Antibody Fv variants against a Coprobacillaceae transposase domain-containing protein

The target was an IS891/IS1136/IS1341 transposase domain-containing protein from Coprobacillaceae, or possibly one domain of it: METVDREVGIEIDIVECIFTINGLSIQRVDVLENIEKLEKQLLRQKRRLSRKEQNSNNSKAVLEKIKKIENKLDNVYNDYMNKCISVVIKSNPSCVVIVENNQKFLQKYYEFVIRMKVRCKMHGIEFKVLNTYA

The starting binder was an antibody Fv with these heavy and light chains: VH: EVQLVQSGAEVKKPGSSVKVSCKASGGTIENHLVSWVRQAPGQGLEWMGAIFSAVDTINYAQKFQGRVTITADESTSTAYMELSSLRSEDTAVYYCARAGDGRLVLFYWGQGTLVTVSS VL: NFMLTQPHSVSESPGKTVTISCTRSSGSIESNDVQWYQQRPGSAPTTVIYEAVLRASGVPDRFSGSIDSSSNSASLTISGLKTEDEADYYCQSIDDSLRHFVFGGGTKLTVL

Modelled complex:
């Protein structure tokens, strides 16, 4: 293995499914379209629930559908994040620096950061977070 | 099951500082967001700030910026909130609250710590 | 940055239904998850509803949450009111851009 210090800068836009590696961005439009479809379905079910507030049987059925859609969304996000991380890890850098931008989905962004940090640790790669909003 | 146990009540003079601890048992602190929320007598809940050590993030409410310091000690599973330059209007119950796994929802709350600021 | 506005107080008789509103001042109520907390006198808050509609573990199904985009609000509905439901209720959301937790002013529920 060469002893070259290779720092890789990354950014992720979870909402738009844009992953940037050293200033080069790739958008997964197929993933974005799938997420947008599922989010529309989820929002329709949440709005449907608001019209049935005290109907226990009908409201239970809608709540179960909401949970199923959320599970599908989680699976799509997890697959996307893992694939982004694998691209970076396979390049075998010495250090990964993630630049934190204005995020519209903070929960998923934090999940990505934790997954990347864990994967870097497993491969002996140094990991740093550069916060622009702290 | 996760429990958050906070340090005991304190009586402080104006101009001093207080440091409240929040110890987690049955879970970790490092990989979850921990918020600090206070409640003055007869008032509502007021968010002060949060720490999420795993993502190197600490955020403070603008009102407390410059007076509050939030830290965490992974080895003891304990979070801390220190508030300086105390005034009588800082008299409140101070709560810590931890988020659940993979969420930013505050599922676990400490019992609260009464801090009284009087001369 | 946005605020969450709740009525100061609501009251209703045992066995009846009450709805507590939570109105968001700017941006859509649908943009960020809404939580509801119950705080009984002398006690720490507990989570009742998360993600606007989901009940936390152990919460009776007579508690429900909803959203209404036309009024830009979330609501907590408690049916079959019991005297033990007498408490303060807070809605909460996160401003993702500021990384801040935003709490509503709280609503005192009285069961008479």
């Amino acid at each position: 293995m060469e002893t070259v210090d290779r720092e890789v800068g990354i950014e992720i836009d979870i909402v738009e499914c844009i992953f940037t590696i050293n200033g080069l961005s790739i958008q997964r439009v197929d993933v974005l379209e799938n997420i947008e479809k599922l989010e529309k379905q989820l929002l329709r079910q949440k709005r449907r629930l608001s019209r049935k507030e005290q109907n226990s049987n009908n409201s239970k059925a809608v709540l179960e559908k909401i949970k199923k859609i959320e599970n599908k969304l989680d699976n799509v996000y997890n697959d996307y994040m893992n694939k982004c991380i694998s691209v970076v890890i396979k390049s075998n850098p010495s250090c990964v620096v993630i630049v934190e931008n204005n995020q519209k989905f903070l929960q998923k962004y934090y999940e990505f950061v934790i997954r990347m940090k864990v994967r870097c640790k497993m491969h002996g790669i140094e990991f740093k977070v550069l916060n622009t909003y702290a | 099951e996760v429990q958050l146990v906070q340090s005991g009540a304190e009586v402080k003079k104006p101009g001093s500082s207080v440091k409240v601890s929040c110890k987690a048992s049955g879970g970790t602190i490092e990989n979850h967001l921990v918020s600090w929320v206070r409640q003055a007598p007869g008032q509502g809940l007021e968010w002060m700030g949060a720490i999420f050590s795993a993502v190197d993030t600490i955020n403070y409410a603008q009102k407390f910026q410059g007076r509050v310091t939030i830290t965490a000690d992974e080895s003891t599973s304990t979070a801390y909130m220190e508030l300086s330059s105390l005034r009588s209007e800082d008299t409140a119950v101070y709560y810590c609250a931890r988020a659940g796994d993979g969420r930013l929802v505050l599922f676990y709350w400490g019992q609260g710590t009464l801090v009284t600021v009087s001369s | 940055n946005f605020m969450l506005t709740q009525p100061h107080s609501v009251s209703e008789s045992p066995g009846k239904t009450v709805t507590i509103s939570c109105t968001r001042s700017s941006g859509s109520i649908e943009s960020n998850d809404v939580q509801w907390y119950q705080q009984r006198p002398g006690s720490a808050p507990t989570t009742v509803i998360y993600e606007a509609v989901l009940r936390a573990s152990g919460v009776p199904d007579r508690f429900s949450g909803s959203i209404d985009s036309s009024s830009n609000s979330a609501s907590l509905t408690i049916s079959g009111l019991k005297t033990e439901d007498e408490a303060d209720y807070y809605c909460q959301s996160i401003d993702d851009s500021l990384r801040h937790f935003v709490f509503g002013g709280g609503t005192k529920l009285t069961v008479l």

The site spanned two regions of the target. The heavy chain and CDR-L3 covered a loop and helix from target Glu100 to Lys117, with heavy Phe52, Val55 and Leu104 gathered around target Tyr110. CDR-L1, CDR-L2 and nearby light framework lay against a lysine-rich, largely helical stretch from target Leu43 to Glu70.

Residues are numbered sequentially along each chain rather than by an antibody scheme. All structures and binding outcomes described here were computed, and none was measured. Each design was made from, and compared with, the best one up to that point, called the parent sequence.

Light R99Q made computed binding go up. In CDR-L3, the arginine had formed a salt bridge with target Glu100, hydrogen bonded to the backbone of target Asn101 and rested on target Leu106. Glutamine instead bonded to the backbone of target Gln103 and lay against target Gln103 and Lys104. Heavy Leu33 and light Ile94 also came into contact with target Phe105, so the smaller, neutral side chain may have let the antibody settle around that ring. The mutation was carried forward.

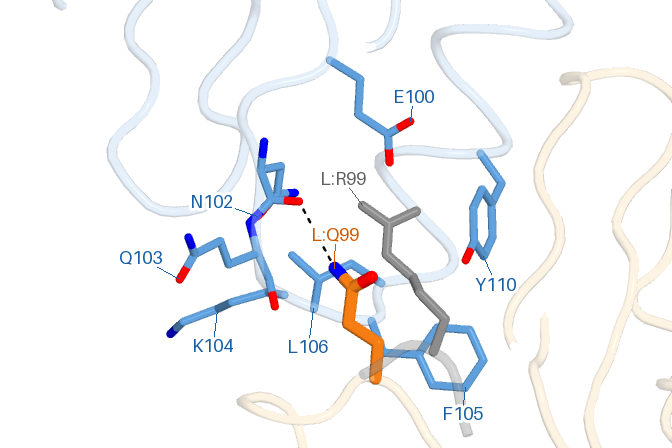
Light R99Q beside target Glu100, Gln103, Lys104 and Phe105, with the old side chain in gray, the new one in orange and target residues in blue. Dashes in these pictures mark polar contacts in a single prediction; the text goes by what most predictions agree on, which may be fewer bonds.

Heavy V34T with light D96Y/Q99R was expected to reduce affinity sharply. Heavy position 34, in CDR-H1, had no lasting contact with the target as either residue. Light Tyr96 leaned on target Leu106, whereas the aspartate had only grazed target Phe105, and light Arg99 regained its salt bridge to target Glu100. The antibody shifted, losing the contact of heavy Leu33 with target Phe105 and a salt bridge from light Asp33 to target Lys46. The cost could not be assigned to any one mutation, and none was kept.

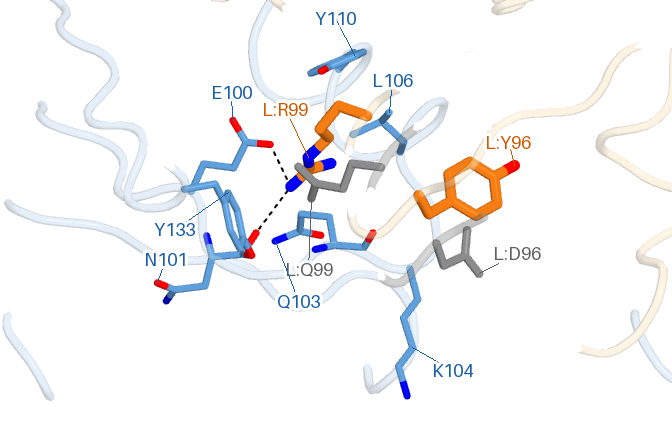
Light D96Y/Q99R with target Glu100, Lys104, Leu106 and Tyr133.

With heavy G102Q, computed binding stayed about level. This CDR-H3 position only brushed target Gln107 and Glu111, even with the longer side chain. The backbone of heavy Asp101 gained a hydrogen bond to target Gln107, while light Gln99 lost its bond to target Gln103. The parent sequence retained glycine.

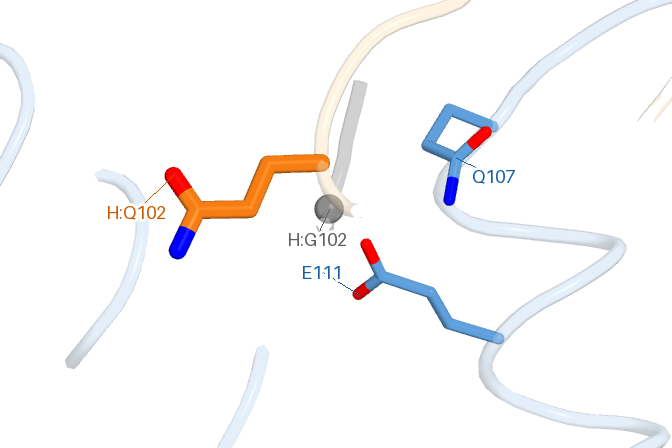
Heavy G102Q near target Gln107 and Glu111.

Heavy T57S, in CDR-H2, was predicted to be helpful. Threonine had packed against target Tyr110, whereas serine, a methyl group smaller, made only glancing contact with target Glu100, Lys104 and Tyr110. The hydrogen bond from light Gln99 to target Gln103 also disappeared, so the contacts did not explain the gain. This design became the parent sequence.

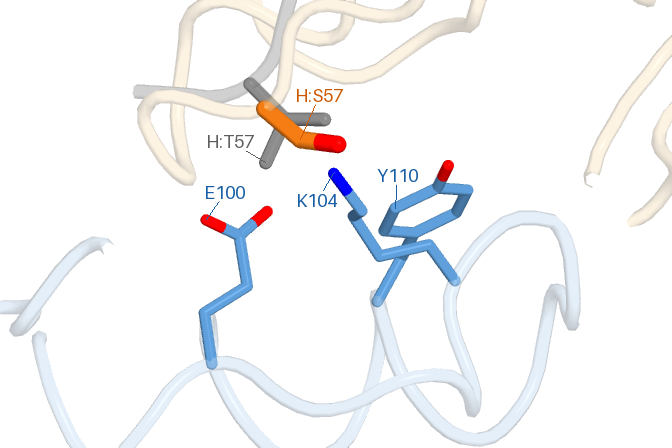
Heavy T57S among target Glu100, Lys104 and Tyr110.

Computed binding went down with light L54H. The CDR-L2 leucine had sat loosely near target Leu49, Leu63 and Glu70, while histidine lay against target Lys67 and Glu70 and hydrogen bonded to the latter. However, the salt bridges from heavy Arg103 to target Glu70 and from light Glu51 to target Lys46 broke, as did a backbone hydrogen bond from light Ile67 to target Ser50. Those losses may have outweighed the new contacts in this background, and the design was set aside.

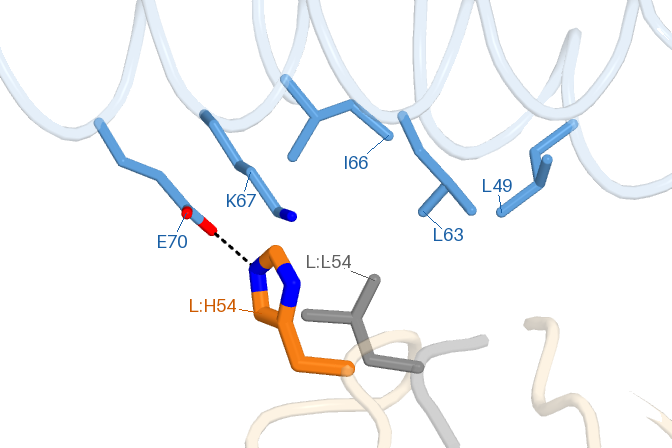
Light L54H with target Leu49, Leu63, Lys67 and Glu70.

Light Q99R on its own was predicted to be harmful. Glutamine had by now been bonding to the backbone of target Asn102 and touching target Lys104 and Phe105. Arginine exchanged these contacts for the target Glu100 salt bridge and packing against target Leu106 and Tyr133. The antibody moved, heavy Leu33 left target Phe105, and the salt bridges of heavy Arg103 and light Glu51 were again lost. Arginine seemed to favor a different placement that cost more than it returned here, so the parent sequence kept glutamine.

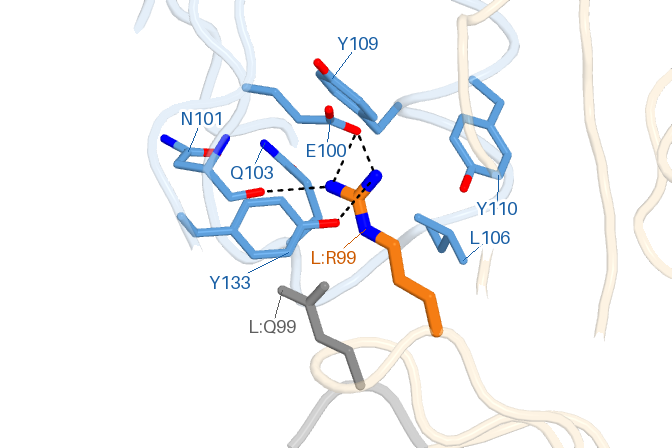
Light Q99R near target Glu100, Leu106 and Tyr133.

Light F101N sent computed binding down steeply. The CDR-L3 phenylalanine had packed against target Phe105, which asparagine scarcely reached. With no other contact changes, the likely cause was that a small polar amide could not cover the nonpolar ring as another ring had. The mutation was dropped.

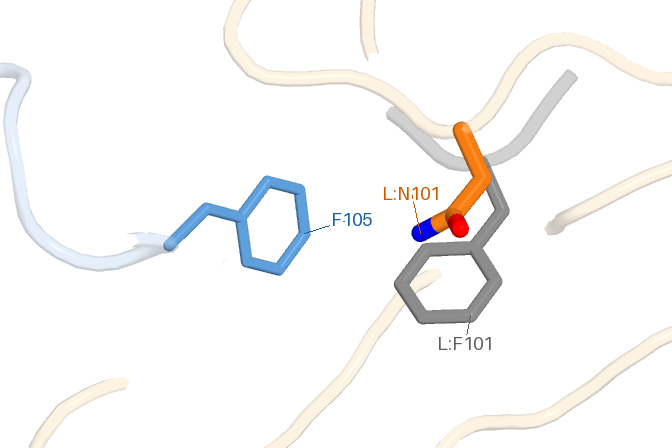
Light F101N beside target Phe105.

Heavy G102S was predicted to be harmless, though of no clear benefit. Like glutamine before it, serine stayed at the fringe of target Gln107 and Glu111, and heavy Asp101 gained a backbone hydrogen bond to target Gln107. The side chain here appeared to matter little, and glycine stayed.

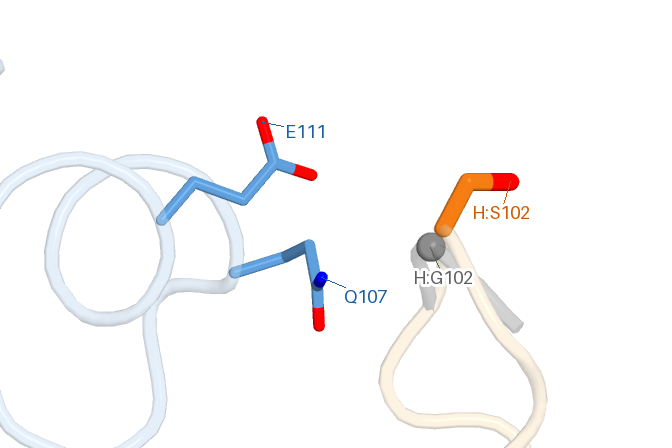
Heavy G102S with target Gln107 and Glu111.

The design combining heavy N59L/L104Y with light E51K was expected to reduce affinity. Heavy position 59 touched target Phe105 before and after. Light Lys51 turned a like-charge approach to target Glu70 into a salt bridge, but traded the salt bridge with target Lys46 for a backbone hydrogen bond. Heavy Leu104 had nestled among target Phe105, Leu106, Gln107 and Tyr110, whereas tyrosine engaged only target Gln107, through packing and hydrogen bonds. The antibody also shifted. Lost nonpolar packing in CDR-H3 was a plausible cause, although no mutation was tested separately. The parent sequence was unchanged.

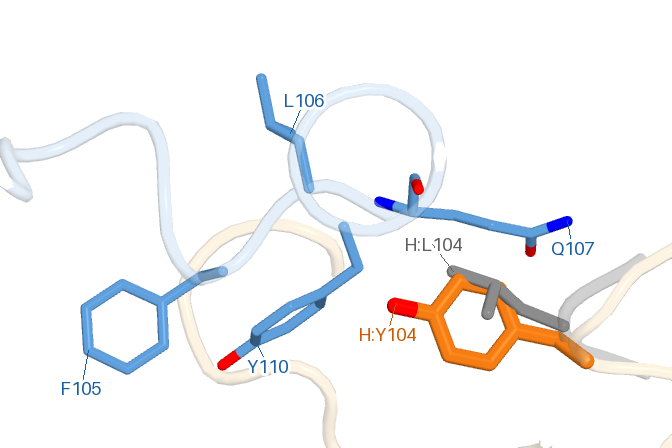
Heavy L104Y among target Phe105, Leu106, Gln107 and Tyr110.

Light V53D was predicted to be very harmful. The CDR-L2 valine had rested against target Lys46 and Leu49. The variant could not be placed reliably on the target, so its contacts were unknown. Pressing a carboxylate against a leucine would probably be costly, even with a lysine nearby. Valine was retained.

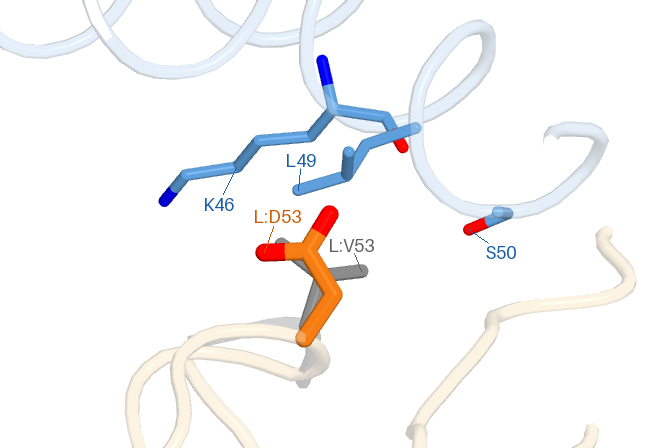
Light V53D, overlaid on the pose of the parent sequence, with target Lys46, Leu49 and Ser50.

With light A52D/L54H/Q99R, computed binding went up. Light Ala52 had made no stable contact, but aspartate there formed a salt bridge with target Lys46. Light His54 again hydrogen bonded to target Glu70, and light Arg99 again paired with target Glu100. As the antibody shifted, light Val53 moved from target Lys46 onto target Leu63 and Ile66, and the backbone of heavy Leu104 bonded to target Gln107.

The salt bridges of heavy Arg103 and light Glu51 were lost, just as when light L54H and Q99R had each lowered computed binding alone. Light Asp52 may have compensated by giving target Lys46 a new partner, but it was never tried singly, so the gain belonged to the combination. All three mutations entered the parent sequence.

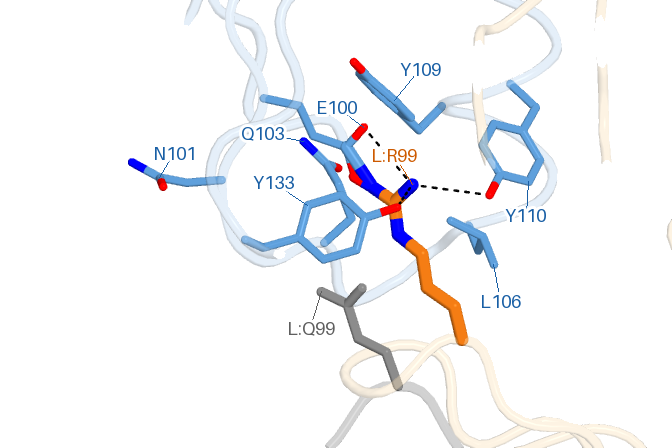
Light Q99R, from the A52D/L54H/Q99R design, with target Glu100, Leu106 and Tyr133.

Heavy A54G left computed binding essentially unchanged. This CDR-H2 residue hydrogen bonded to target Lys117 through its backbone, which glycine could do as well as alanine. The mutation was not carried forward.

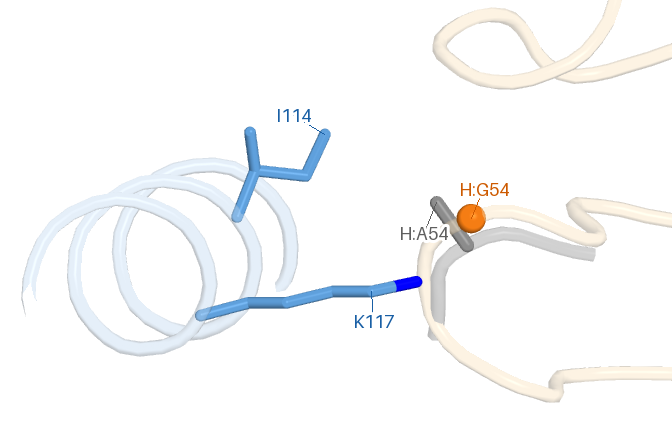
Heavy A54G beside target Ile114 and Lys117.

Heavy D56G was expected neither to enhance nor to reduce affinity. The CDR-H2 aspartate had lain against target Val129, while glycine only skimmed target Asn131, and light Arg99 picked up a hydrogen bond to the backbone of target Asn101. A charged side chain against valine had perhaps contributed little. The parent sequence stayed as it was.

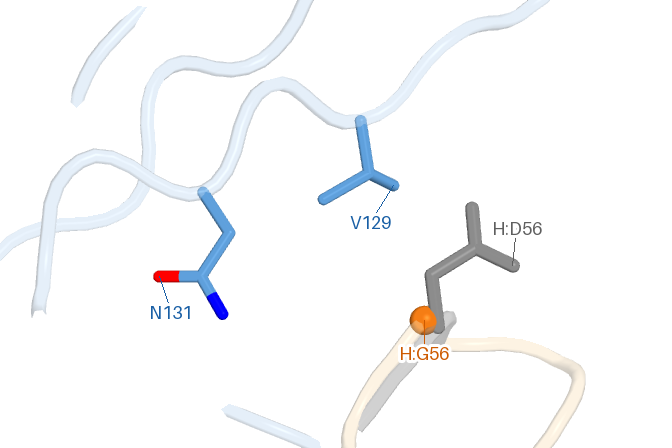
Heavy D56G near target Val129 and Asn131.

For light S97H, the predicted effect was neutral. The CDR-L3 serine had hardly met target Asn102 and Gln103, whereas histidine packed against target Asn102 and hydrogen bonded to it. That bond may have done little more than replace one to water, and the mutation was not adopted.

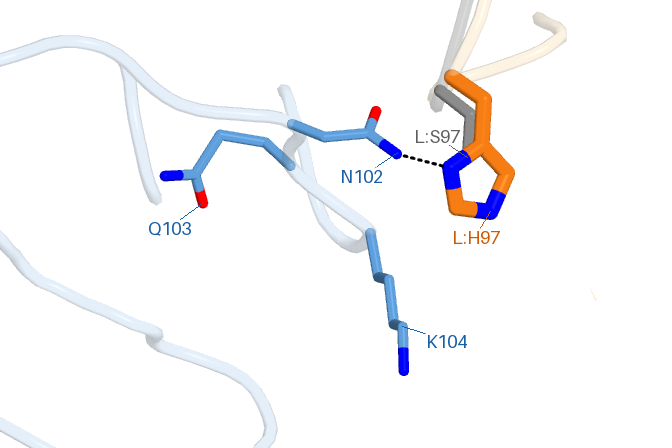
Light S97H with target Asn102, Gln103 and Lys104.

The best design overall carried heavy T57S and light A52D/L54H, with light position 99 back at its original arginine. Its computed binding was far better than that of the start, and its interface was modelled with confidence. Its chains were: VH: EVQLVQSGAEVKKPGSSVKVSCKASGGTIENHLVSWVRQAPGQGLEWMGAIFSAVDSINYAQKFQGRVTITADESTSTAYMELSSLRSEDTAVYYCARAGDGRLVLFYWGQGTLVTVSS VL: NFMLTQPHSVSESPGKTVTISCTRSSGSIESNDVQWYQQRPGSAPTTVIYEDVHRASGVPDRFSGSIDSSSNSASLTISGLKTEDEADYYCQSIDDSLRHFVFGGGTKLTVL

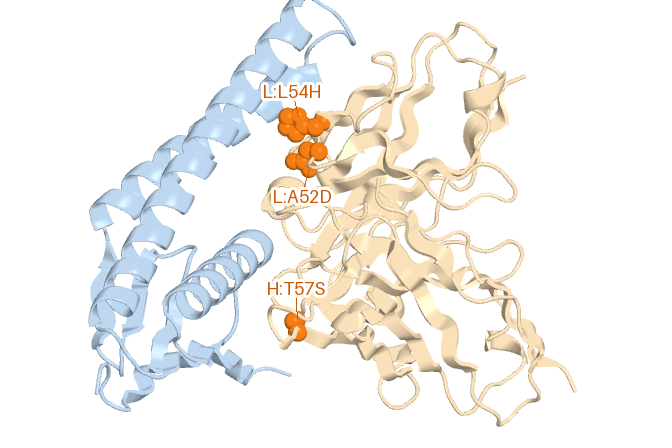
The whole final complex, with the target in pale blue, the antibody in pale orange and the side chains of heavy T57S and light A52D/L54H as orange spheres.

The predictions favored nonpolar contacts on both regions of this target. Heavy Phe52 and Val55 covered target Tyr110 and Ile114, though neither was varied, and heavy Leu104 fitted against target Leu106, Gln107 and Tyr110. Serine was preferred to threonine at heavy position 57 and hydrogen bonded to target Tyr110 in the final model. Light position 53 suited a small hydrophobic side chain facing target Leu49, Leu63 and Ile66. Light position 101 strongly favored phenylalanine over asparagine when tested, although its contact with target Phe105 was not among those of the final model.

Around these contacts, the predictions favored complementary polar groups: light Asp33 and Asp52 at target Lys46, light Glu30 at target Arg47, and heavy Glu30 at target Lys117. Light His54 at target Glu70 and light Arg99 at target Glu100 were favored only when introduced together with light Asp52; otherwise leucine and glutamine did better. Heavy positions 54, 56 and 102 and light position 97 tolerated the mutations tried without gain. The changes to avoid for predicted affinity were an acid at light position 53, a small polar residue at light position 101 and, less certainly, tyrosine at heavy position 104.